# Editing an antibody Fv against a Tsuneonella carrier domain-containing protein

The target, a carrier domain-containing protein from Tsuneonella, possibly a single domain of it: MLESVGLGGDGDEAIAIENAFARFGVDVPIEDAPKWVTVGDVWSSLCRIVPRAPDQPDAFLRFCTALACESSVDPRLVDQDSRLLV

The starting Fv: VH: QVQLVESGGGVVQPGRSLRLSCASSGFNFKYGTMHWVRQPPGKGLEWVAFIRIDRNIKYYSDSVKGRFTISRDNSKNTVYLQMNSLRAEDTALYYCARLPLPLTLPGAKSYWGQGTLVTVSS VL: EIVLTQSPSSLSASVQDRVTITCRASQVISNSLAWFQQKPGKAPKLLIYAASNLQSGVPSRFRGSGSGTDFTLTISSLQPEDFATYYCQQAYDYIRTFGGGTKVDIK

Folding the sequences together gives this model.
């Protein structure tokens, strides 16, 4: 599994996270951002807002696909312990 | 690594046009963001324009709105600043930059080019 | 437009002095303020983001504080490499504004 999604932290992470939440039809809970170090941190915030998100087909993979669009990593290699930034 | 290289600066007369380029590498361009920031010689920084590349969302400072247009070419990994109706007060070193956005994570970063000088004078 | 009023515009200080720079926003911007350092002939360098978070690789003598409208950058013990111009920048939305800058000169 990848150590990082490979986002640079210069705005690309914000775009990736906004896109990931938009795929589940919700706005980003910006107040959670200071605690977001790993993919799992962001995924937990999504699941708090959309409790049935894990029940959707390939939900975590779809989430990681949106996160990886900014960094070109293979989203199938991402897990919850993967870091957001390089 | 992220690299940003500005070009297209030069000396032009008031009322003329100039196009700046920001060639980039080291990130997924089509899902990126870019700012133009200028600095008149001996003066402070002034934000000019922003683009969110994937949605082609654009914002401009009031000082350039209506005269400048930010754009991108995904095939060249390049952002442009088209500057029309140039004025003496547009004289500045123009940077392109990647900056942290309102949604800010631990480990935020910025990346800046070297700048390209635009001089508007008679 | 969010206006940032930065003060002082310049100051002179000696090595090991404590330096304090302020930035006031024309409206509440929560903690959405960054501090940049710029040396002559170079692009700005990010020091502090989200008012108080130190950028990786920035020495711990730099400290940001404040929220809402009133923000401060403090250098606890000024070093020779810290003589530069410092800018605050609001990042409340995609539109940005910079403060007027504070030039820190050697006394």
């Amino acid at each position: 599994m990848l150590e990082s999604v490979g986002l640079g932290g210069d705005g690309d992470e914000a775009i990736a996270i906004e896109n990931a939440f938009a795929r589940f039809g919700v706005d980003v809970p910006i107040e959670d951002a200071p605690k977001w170090v790993t993919v799992g941190d962001v995924w937990s915030s999504l699941c708090r807002i959309v409790p049935r998100a894990p029940d959707q087909p390939d939900a975590f993979l779809r989430f990681c696909t949106a996160l990886a669009c900014e960094s070109s990593v293979d989203p199938r290699l991402v897990d919850q312990d993967s870091r957001l930034l390089v | 690594q992220v690299q940003l290289v500005e070009s297209g600066g030069g000396v032009v007369q008031p009322g003329r046009s100039l196009r700046l380029s920001c060639a980039s590498s080291g990130f997924n361009f089509k899902y990126g963001t870019m700012h133009w920031v200028r600095q008149p010689p001996g003066k402070g920084l002034e934000w000019v324009a922003f683009i969110r590349i994937d949605r082609n969302i654009k914002y401009y400072s009031d000082s350039v709105k209506g005269r400048f247009t930010i754009s991108r070419d995904n095939s060249k990994n390049t952002v442009y600043l088209q500057m029309n109706s140039l004025r003496a007060e547009d004289t500045a070193l123009y940077y392109c930059a990647r900056l942290p956005l309102p949604l800010t994570l631990p480990g935020a970063k910025s990346y800046w080019g070297q700048g390209t000088l635009v001089t508007v004078s008679s | 437009e969010i206006v940032l009023t930065q003060s002082p515009s310049s100051l002179s200080a000696s090595v090991q002095d404590r330096v304090t720079i302020t930035c006031r926003a024309s409206q509440v911007i929560s903690n959405s303020l960054a501090w940049f350092q710029q040396k002559p002939g170079k692009a700005p360098k990010l020091l502090i983001y989200a008012a108080s978070n130190l950028q990786s690789g920035v020495p711990s003598r730099f400290r940001g504080s404040g929220s809402g409208t009133d923000f401060t950058l403090t250098i606890s013990s000024l070093q020779p490499e810290d003589f530069a111009t410092y800018y605050c920048q609001q990042a409340y939305d995609y539109i940005r504004t910079f403060g007027g800058g504070t030039k820190v000169d050697i006394k």

The site combines an acidic, glycine-rich target loop around Asp10, a helical stretch from Asp12 to Glu18, and a hydrophobic patch that includes Ile17, Val28 and Trp36. CDR-H3 puts VH Leu103 and Leu105 on that patch, while VH Arg52 forms a salt bridge with target Glu18. Numbering is sequential along each chain.

All structures and binding changes here are model predictions, not observations. Each design is compared with its parent, the best design up to that point.

## VH Tyr31Lys

VH Tyr31Lys modifies CDR-H1, and predicted affinity falls. The tyrosine packs against target Cys69 and Glu70. Lysine could complement the glutamate's charge, but it lacks the ring's broad surface, which may matter more. The new complex is too uncertain to confirm this, and the parent stays.

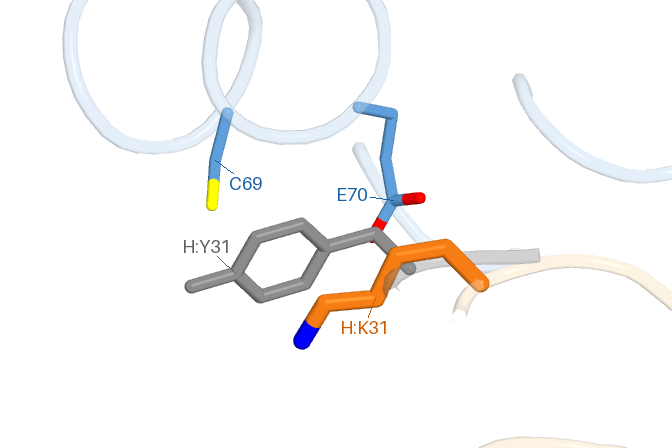
VH Tyr31Lys near target Cys69 and Glu70, with the old side chain gray, the new one orange and target residues blue. The close-ups each come from a single predicted structure, whose polar contacts are dashed; the text counts only contacts that most of the models share.

## VH Pro106Ala and Ala108Thr

After VH Pro106Ala and Ala108Thr, predicted affinity is lower. In the parent, VH Pro106 rests on target Pro34 and VH Ala108 grazes target Gly9. Removing proline may loosen CDR-H3, or threonine may crowd it. No reliable pose emerges, and both edits are dropped.

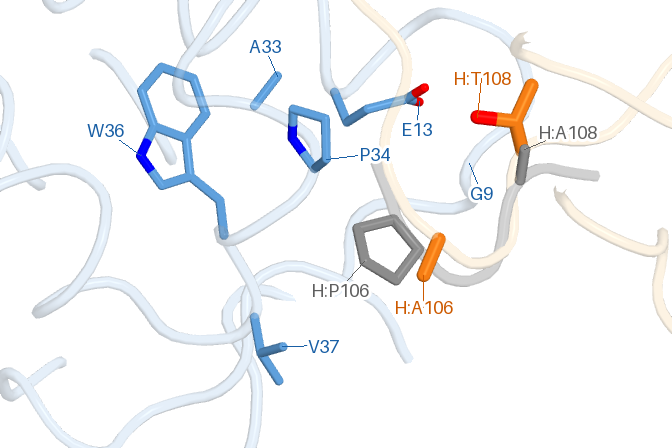
VH Pro106Ala and Ala108Thr with target Gly9, Glu13, Pro34 and Trp36.

## VH Thr33Gly, VH Leu105Ile and VL Asn31His

Together, VH Thr33Gly, VH Leu105Ile and VL Asn31His strengthen predicted binding. VH Ile105 trades target Ile17 for Ala33, keeping Glu13, Trp36, Leu84 and Leu85. Glycine gives up the threonine's packing on target Ile15, but VH Asp54 now packs there, and VH Arg55 gains a salt bridge to target Glu18. VL position 31 has no lasting contact either way.

Removing the threonine may let CDR-H2 settle closer, though no single edit can be credited. All three enter the new parent.

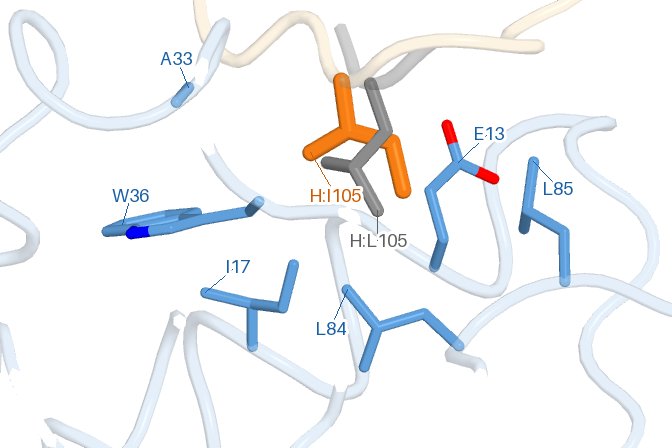
VH Leu105Ile among target Glu13, Ile17, Ala33, Trp36, Leu84 and Leu85.

## VH Gly32Thr, Arg98Lys and Leu101Gly

Combining VH Gly32Thr, Arg98Lys and Leu101Gly greatly destabilizes the modelled complex. The pose shifts, and VH Lys98 hydrogen-bonds to the target backbone at Gly8, where arginine reached Asp10. Glycine removes the leucine that brushed target Ala14, while threonine adds bulk beside target Asp10. VH Tyr31 leaves target Gly11, Asp12 and Ile15 for Gly6 and Val86. These residues plausibly set the Fv's register on the target loop, and the parent keeps them.

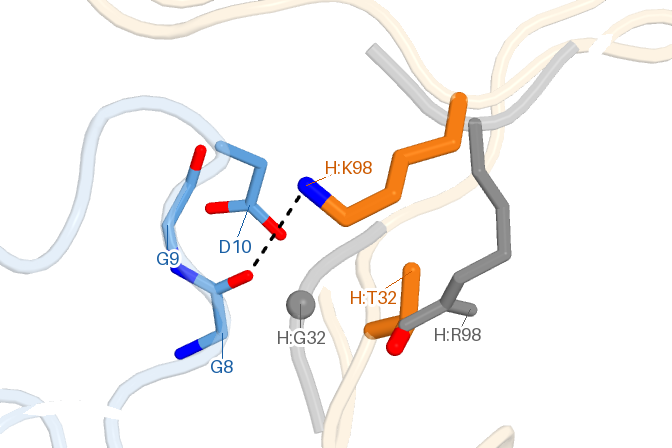
VH Arg98Lys and Gly32Thr near target Gly8, Gly9 and Asp10, with the old binder laid onto the new pose.

## VH Gly32Ser, VH Arg55Leu and VL Ser30Asn

Adding VH Gly32Ser, VH Arg55Leu and VL Ser30Asn should make binding much weaker, and the edits are discarded. The Fv cannot be placed with confidence. Leucine cannot keep the arginine's salt bridge to target Glu18, and VL Ser30 only skims target Glu31 in the parent. Both designs that replace VH Gly32 fare badly, suggesting little room beside target Asp10 and Gly11, but neither isolates that edit.

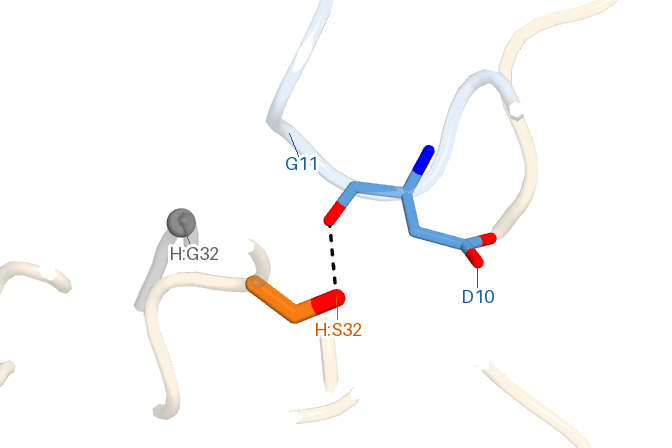
VH Gly32Ser beside target Asp10 and Gly11.

## VH Tyr31Trp and Ile105Leu

With VH Tyr31Trp and Ile105Leu, predicted affinity falls. Tryptophan keeps the packing on target Ile15 and the hydrogen bond to Glu70, but loses Gly11 and Asp12. Leucine regains target Ile17 at the expense of Ala33, and VH Lys109 stops packing on target Gly9. A looser hold on the glycine-rich loop could explain the decline, and neither edit is kept.

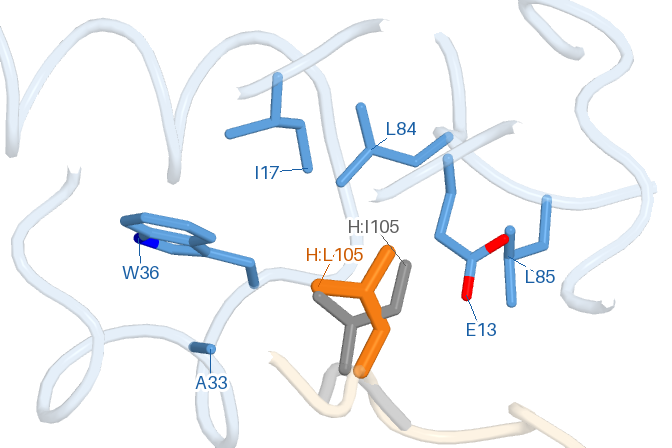
VH Ile105Leu with target Glu13, Ile17, Ala33, Trp36, Leu84 and Leu85.

## VH Arg55Lys

After VH Arg55Lys, computed affinity is higher. The salt bridge to target Glu18 disappears, and lysine finds no steady partner, while distant VH Tyr111 gains a hydrogen bond to target Asp10. The local contacts do not explain the gain, but they suggest that this salt bridge is dispensable. Lysine is carried forward.

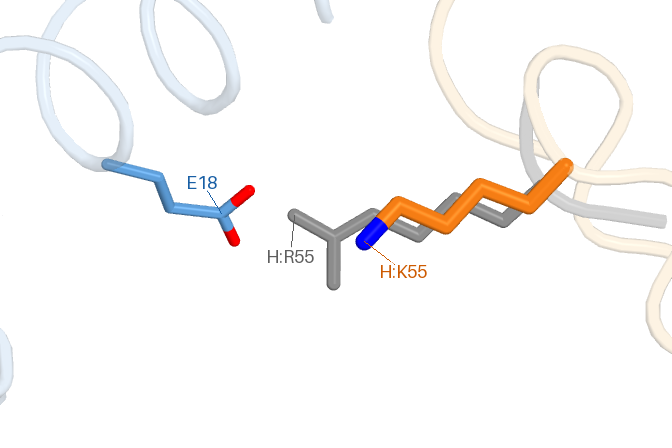
VH Arg55Lys near target Glu18.

## VH Tyr31Lys on the current parent

In this background, VH Tyr31Lys weakens predicted binding. Lysine does form a salt bridge with target Glu70. However, tyrosine already hydrogen-bonds to that glutamate and also packs on target Gly11, Asp12 and Ile15. An exposed ion pair seems a poor exchange for that coverage, so tyrosine stays.

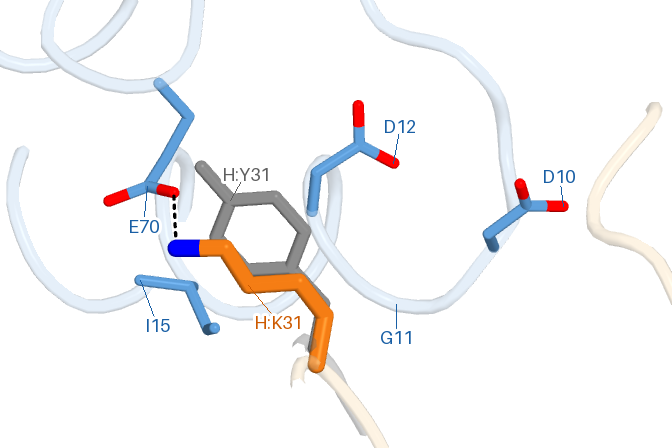
VH Tyr31Lys with target Gly11, Asp12, Ile15 and Glu70.

## VH Ile105Val and Ala108Ser

The pair VH Ile105Val and Ala108Ser stabilizes the modelled complex. Valine keeps target Glu13 and Trp36 but releases Ala33, Leu84 and Leu85. Serine hydrogen-bonds to target Glu13, which alanine only grazed, and VH Leu103 now reaches target Ile30. A small hydroxyl suits the carboxylate, and the shorter valine may let CDR-H3 seat better. Their contributions cannot be separated, and both join the parent.

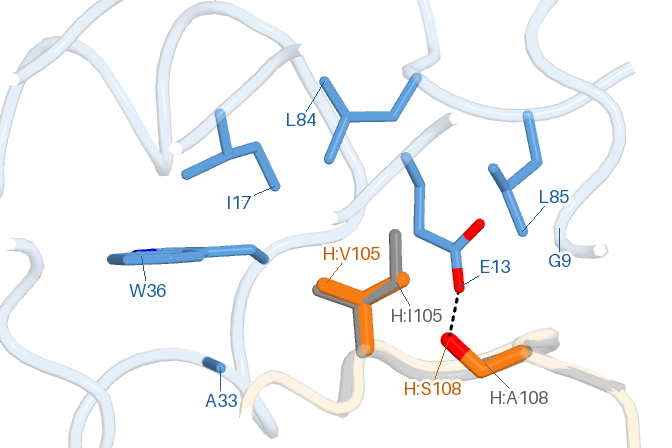
VH Ile105Val and Ala108Ser with target Glu13, Ala33, Trp36, Leu84 and Leu85.

## VH Thr104Val and Ser108Tyr

Introducing VH Thr104Val and Ser108Tyr should make binding far weaker. No dependable pose results. In the parent, VH Thr104 lightly touches target Ala33 and Pro34, and valine keeps its shape but not its hydroxyl. Tyrosine may be too large for the space where serine bonds to target Glu13. The parent is unchanged.

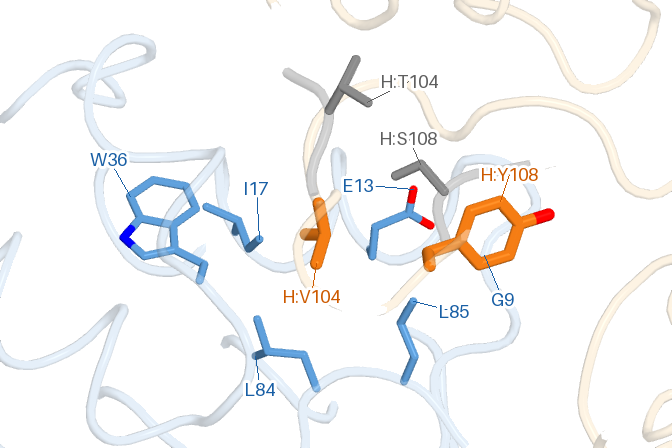
VH Thr104Val and Ser108Tyr with target Gly9, Glu13, Ile17 and Trp36.

## VL Arg96Leu

VL Arg96Leu alters CDR-L3, and predicted affinity falls sharply. Neither side chain makes steady contact with the target. VH Leu103 loses target Ile30, while VH Arg98 and Val105 gain packing on target Asp10 and Ala33, respectively. That hardly explains so large a drop. The arginine, which is retained, may support neighbouring loops or offset the target's negative charge.

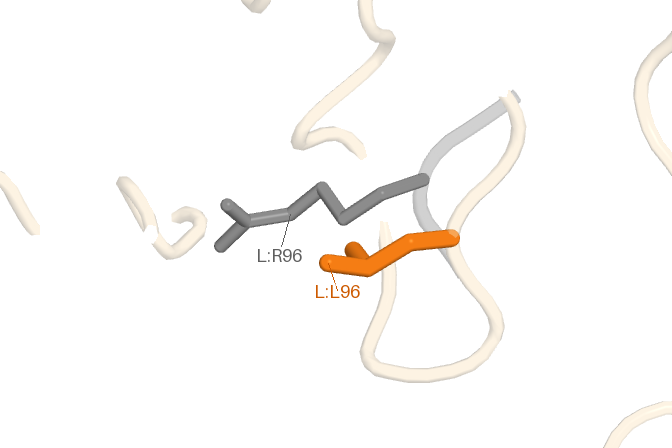
VL Arg96Leu, with no target residue close enough to be drawn.

## VH Val105Trp

After VH Val105Trp, predicted affinity is much lower. Valine packs against target Glu13 and Trp36, whereas the tryptophan design yields no trustworthy pose. Leucine, isoleucine and valine all fit here, so the indole probably exceeds the available space. Valine remains.

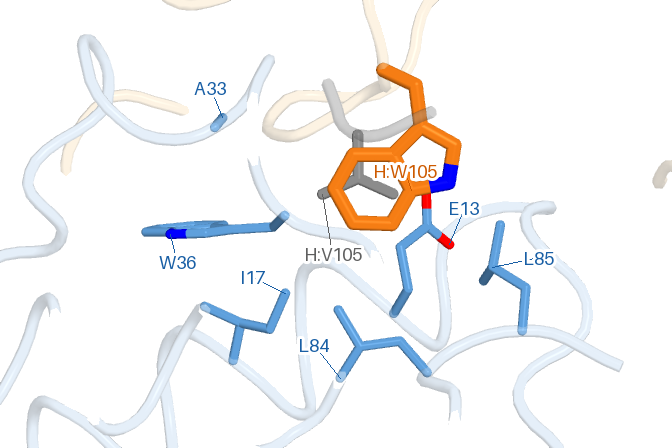
VH Val105Trp among target Glu13, Ile17, Ala33, Trp36, Leu84 and Leu85.

## VH Phe27Thr and Tyr111Asn

Making VH Phe27Thr and Tyr111Asn together weakens predicted binding. Both parent residues meet target Asp10. Threonine replaces the phenylalanine's packing with a hydrogen bond, while the shorter asparagine loses the tyrosine's bond. VH Leu103 also slips off target Ile30. The rings may enclose the aspartate better than small polar groups do, and both are kept.

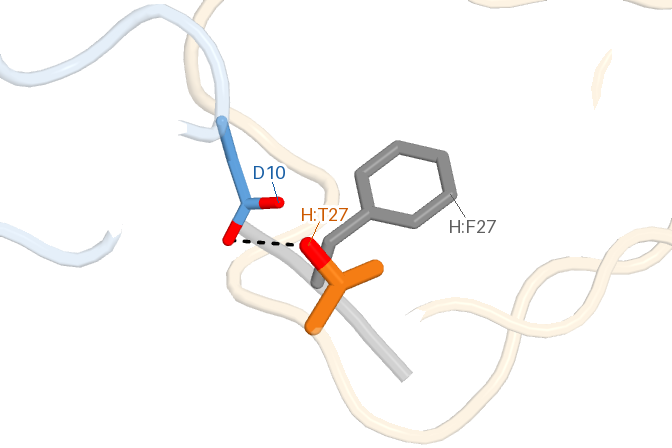
VH Phe27Thr beside target Asp10.

## VH Leu103Phe, VL His31Asn and VL Arg96Leu

The combination of VH Leu103Phe, VL His31Asn and VL Arg96Leu destabilizes the modelled complex. Phenylalanine keeps the leucine's contacts and adds target Glu18 and Ala33. VL Asn31 brushes target Glu31 and Pro34, VL Leu96 stays out of contact, and VH Lys109 loses its packing on target Gly9. VL Arg96Leu alone gives a larger predicted loss, so phenylalanine need not be at fault. None of these edits is carried forward.

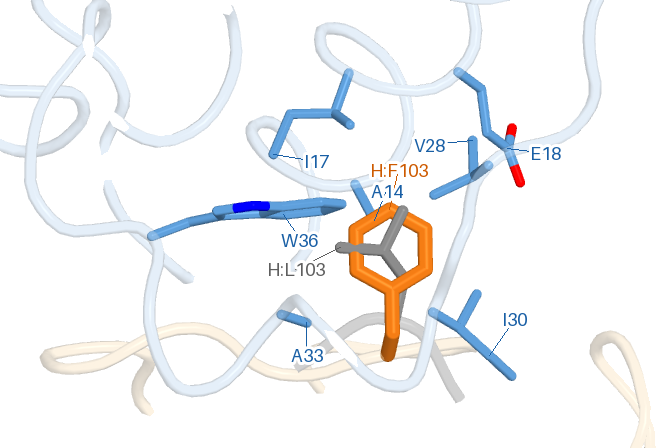
VH Leu103Phe with target Ala14, Ile17, Glu18, Val28, Ile30, Ala33 and Trp36.

## VH Lys55Tyr

Adding VH Lys55Tyr should make little difference to binding. Both side chains only skirt target Glu18. VL His31 gains a hydrogen bond to target Glu31, while VH Leu103 loses target Ile30. Position 55 appears not to need a positive charge, and the parent stands.

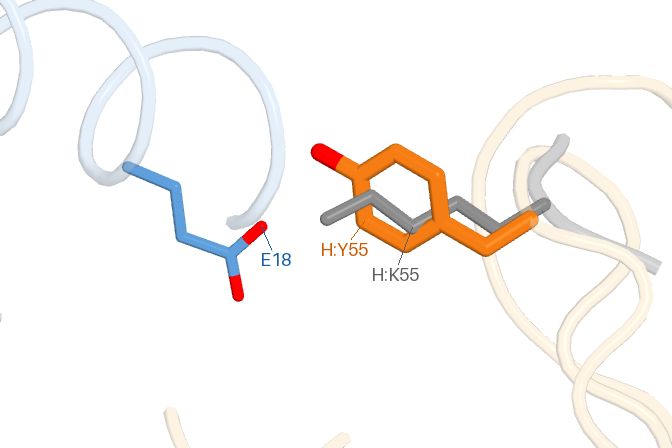
VH Lys55Tyr near target Glu18.

## The resulting Fv and what the target favors

The best design overall: VH: QVQLVESGGGVVQPGRSLRLSCASSGFNFKYGGMHWVRQPPGKGLEWVAFIRIDKNIKYYSDSVKGRFTISRDNSKNTVYLQMNSLRAEDTALYYCARLPLPLTVPGSKSYWGQGTLVTVSS VL: EIVLTQSPSSLSASVQDRVTITCRASQVISHSLAWFQQKPGKAPKLLIYAASNLQSGVPSRFRGSGSGTDFTLTISSLQPEDFATYYCQQAYDYIRTFGGGTKVDIK

It differs from the start by VH Thr33Gly, Arg55Lys, Leu105Val and Ala108Ser, and VL Asn31His. It is predicted to bind far better, with a confidently modelled interface.

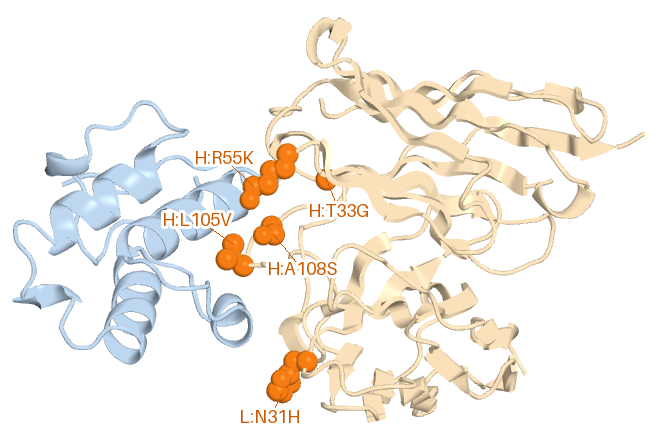
The final complex, with the target pale blue, the binder pale orange and side chains that differ from the start as orange spheres.

On the hydrophobic patch, the predictions favor a nonpolar, mostly compact CDR-H3. VH Leu103 covers target Ala14, Ile17, Val28, Ile30 and Trp36, with VH Leu101 on Ala14, a small aliphatic VH Val105 against Glu13 and Trp36, and VH Pro106 on Pro34, Trp36 and Val37.

Around the acidic residues, they favor well-placed hydrogen-bond donors and aromatic packing. VH Tyr31 spans target Asp12, Ile15 and Glu70, VH Phe27 and Tyr111 meet Asp10, VH Ser108 bonds to Glu13, and VH Arg52 pairs with Glu18. VH Arg98 and Lys109 hold the backbone of the target's glycine-rich loop.

The predictions argue against lysine at VH 31, tryptophan at VH 105 and leucine in place of VL Arg96, even though that arginine has no steady target contact. Less certainly, since these edits came in combinations, they discourage any side chain at VH 32 and bulk at VH 108. Acidic as this target is, an extra salt bridge does not by itself improve predicted binding.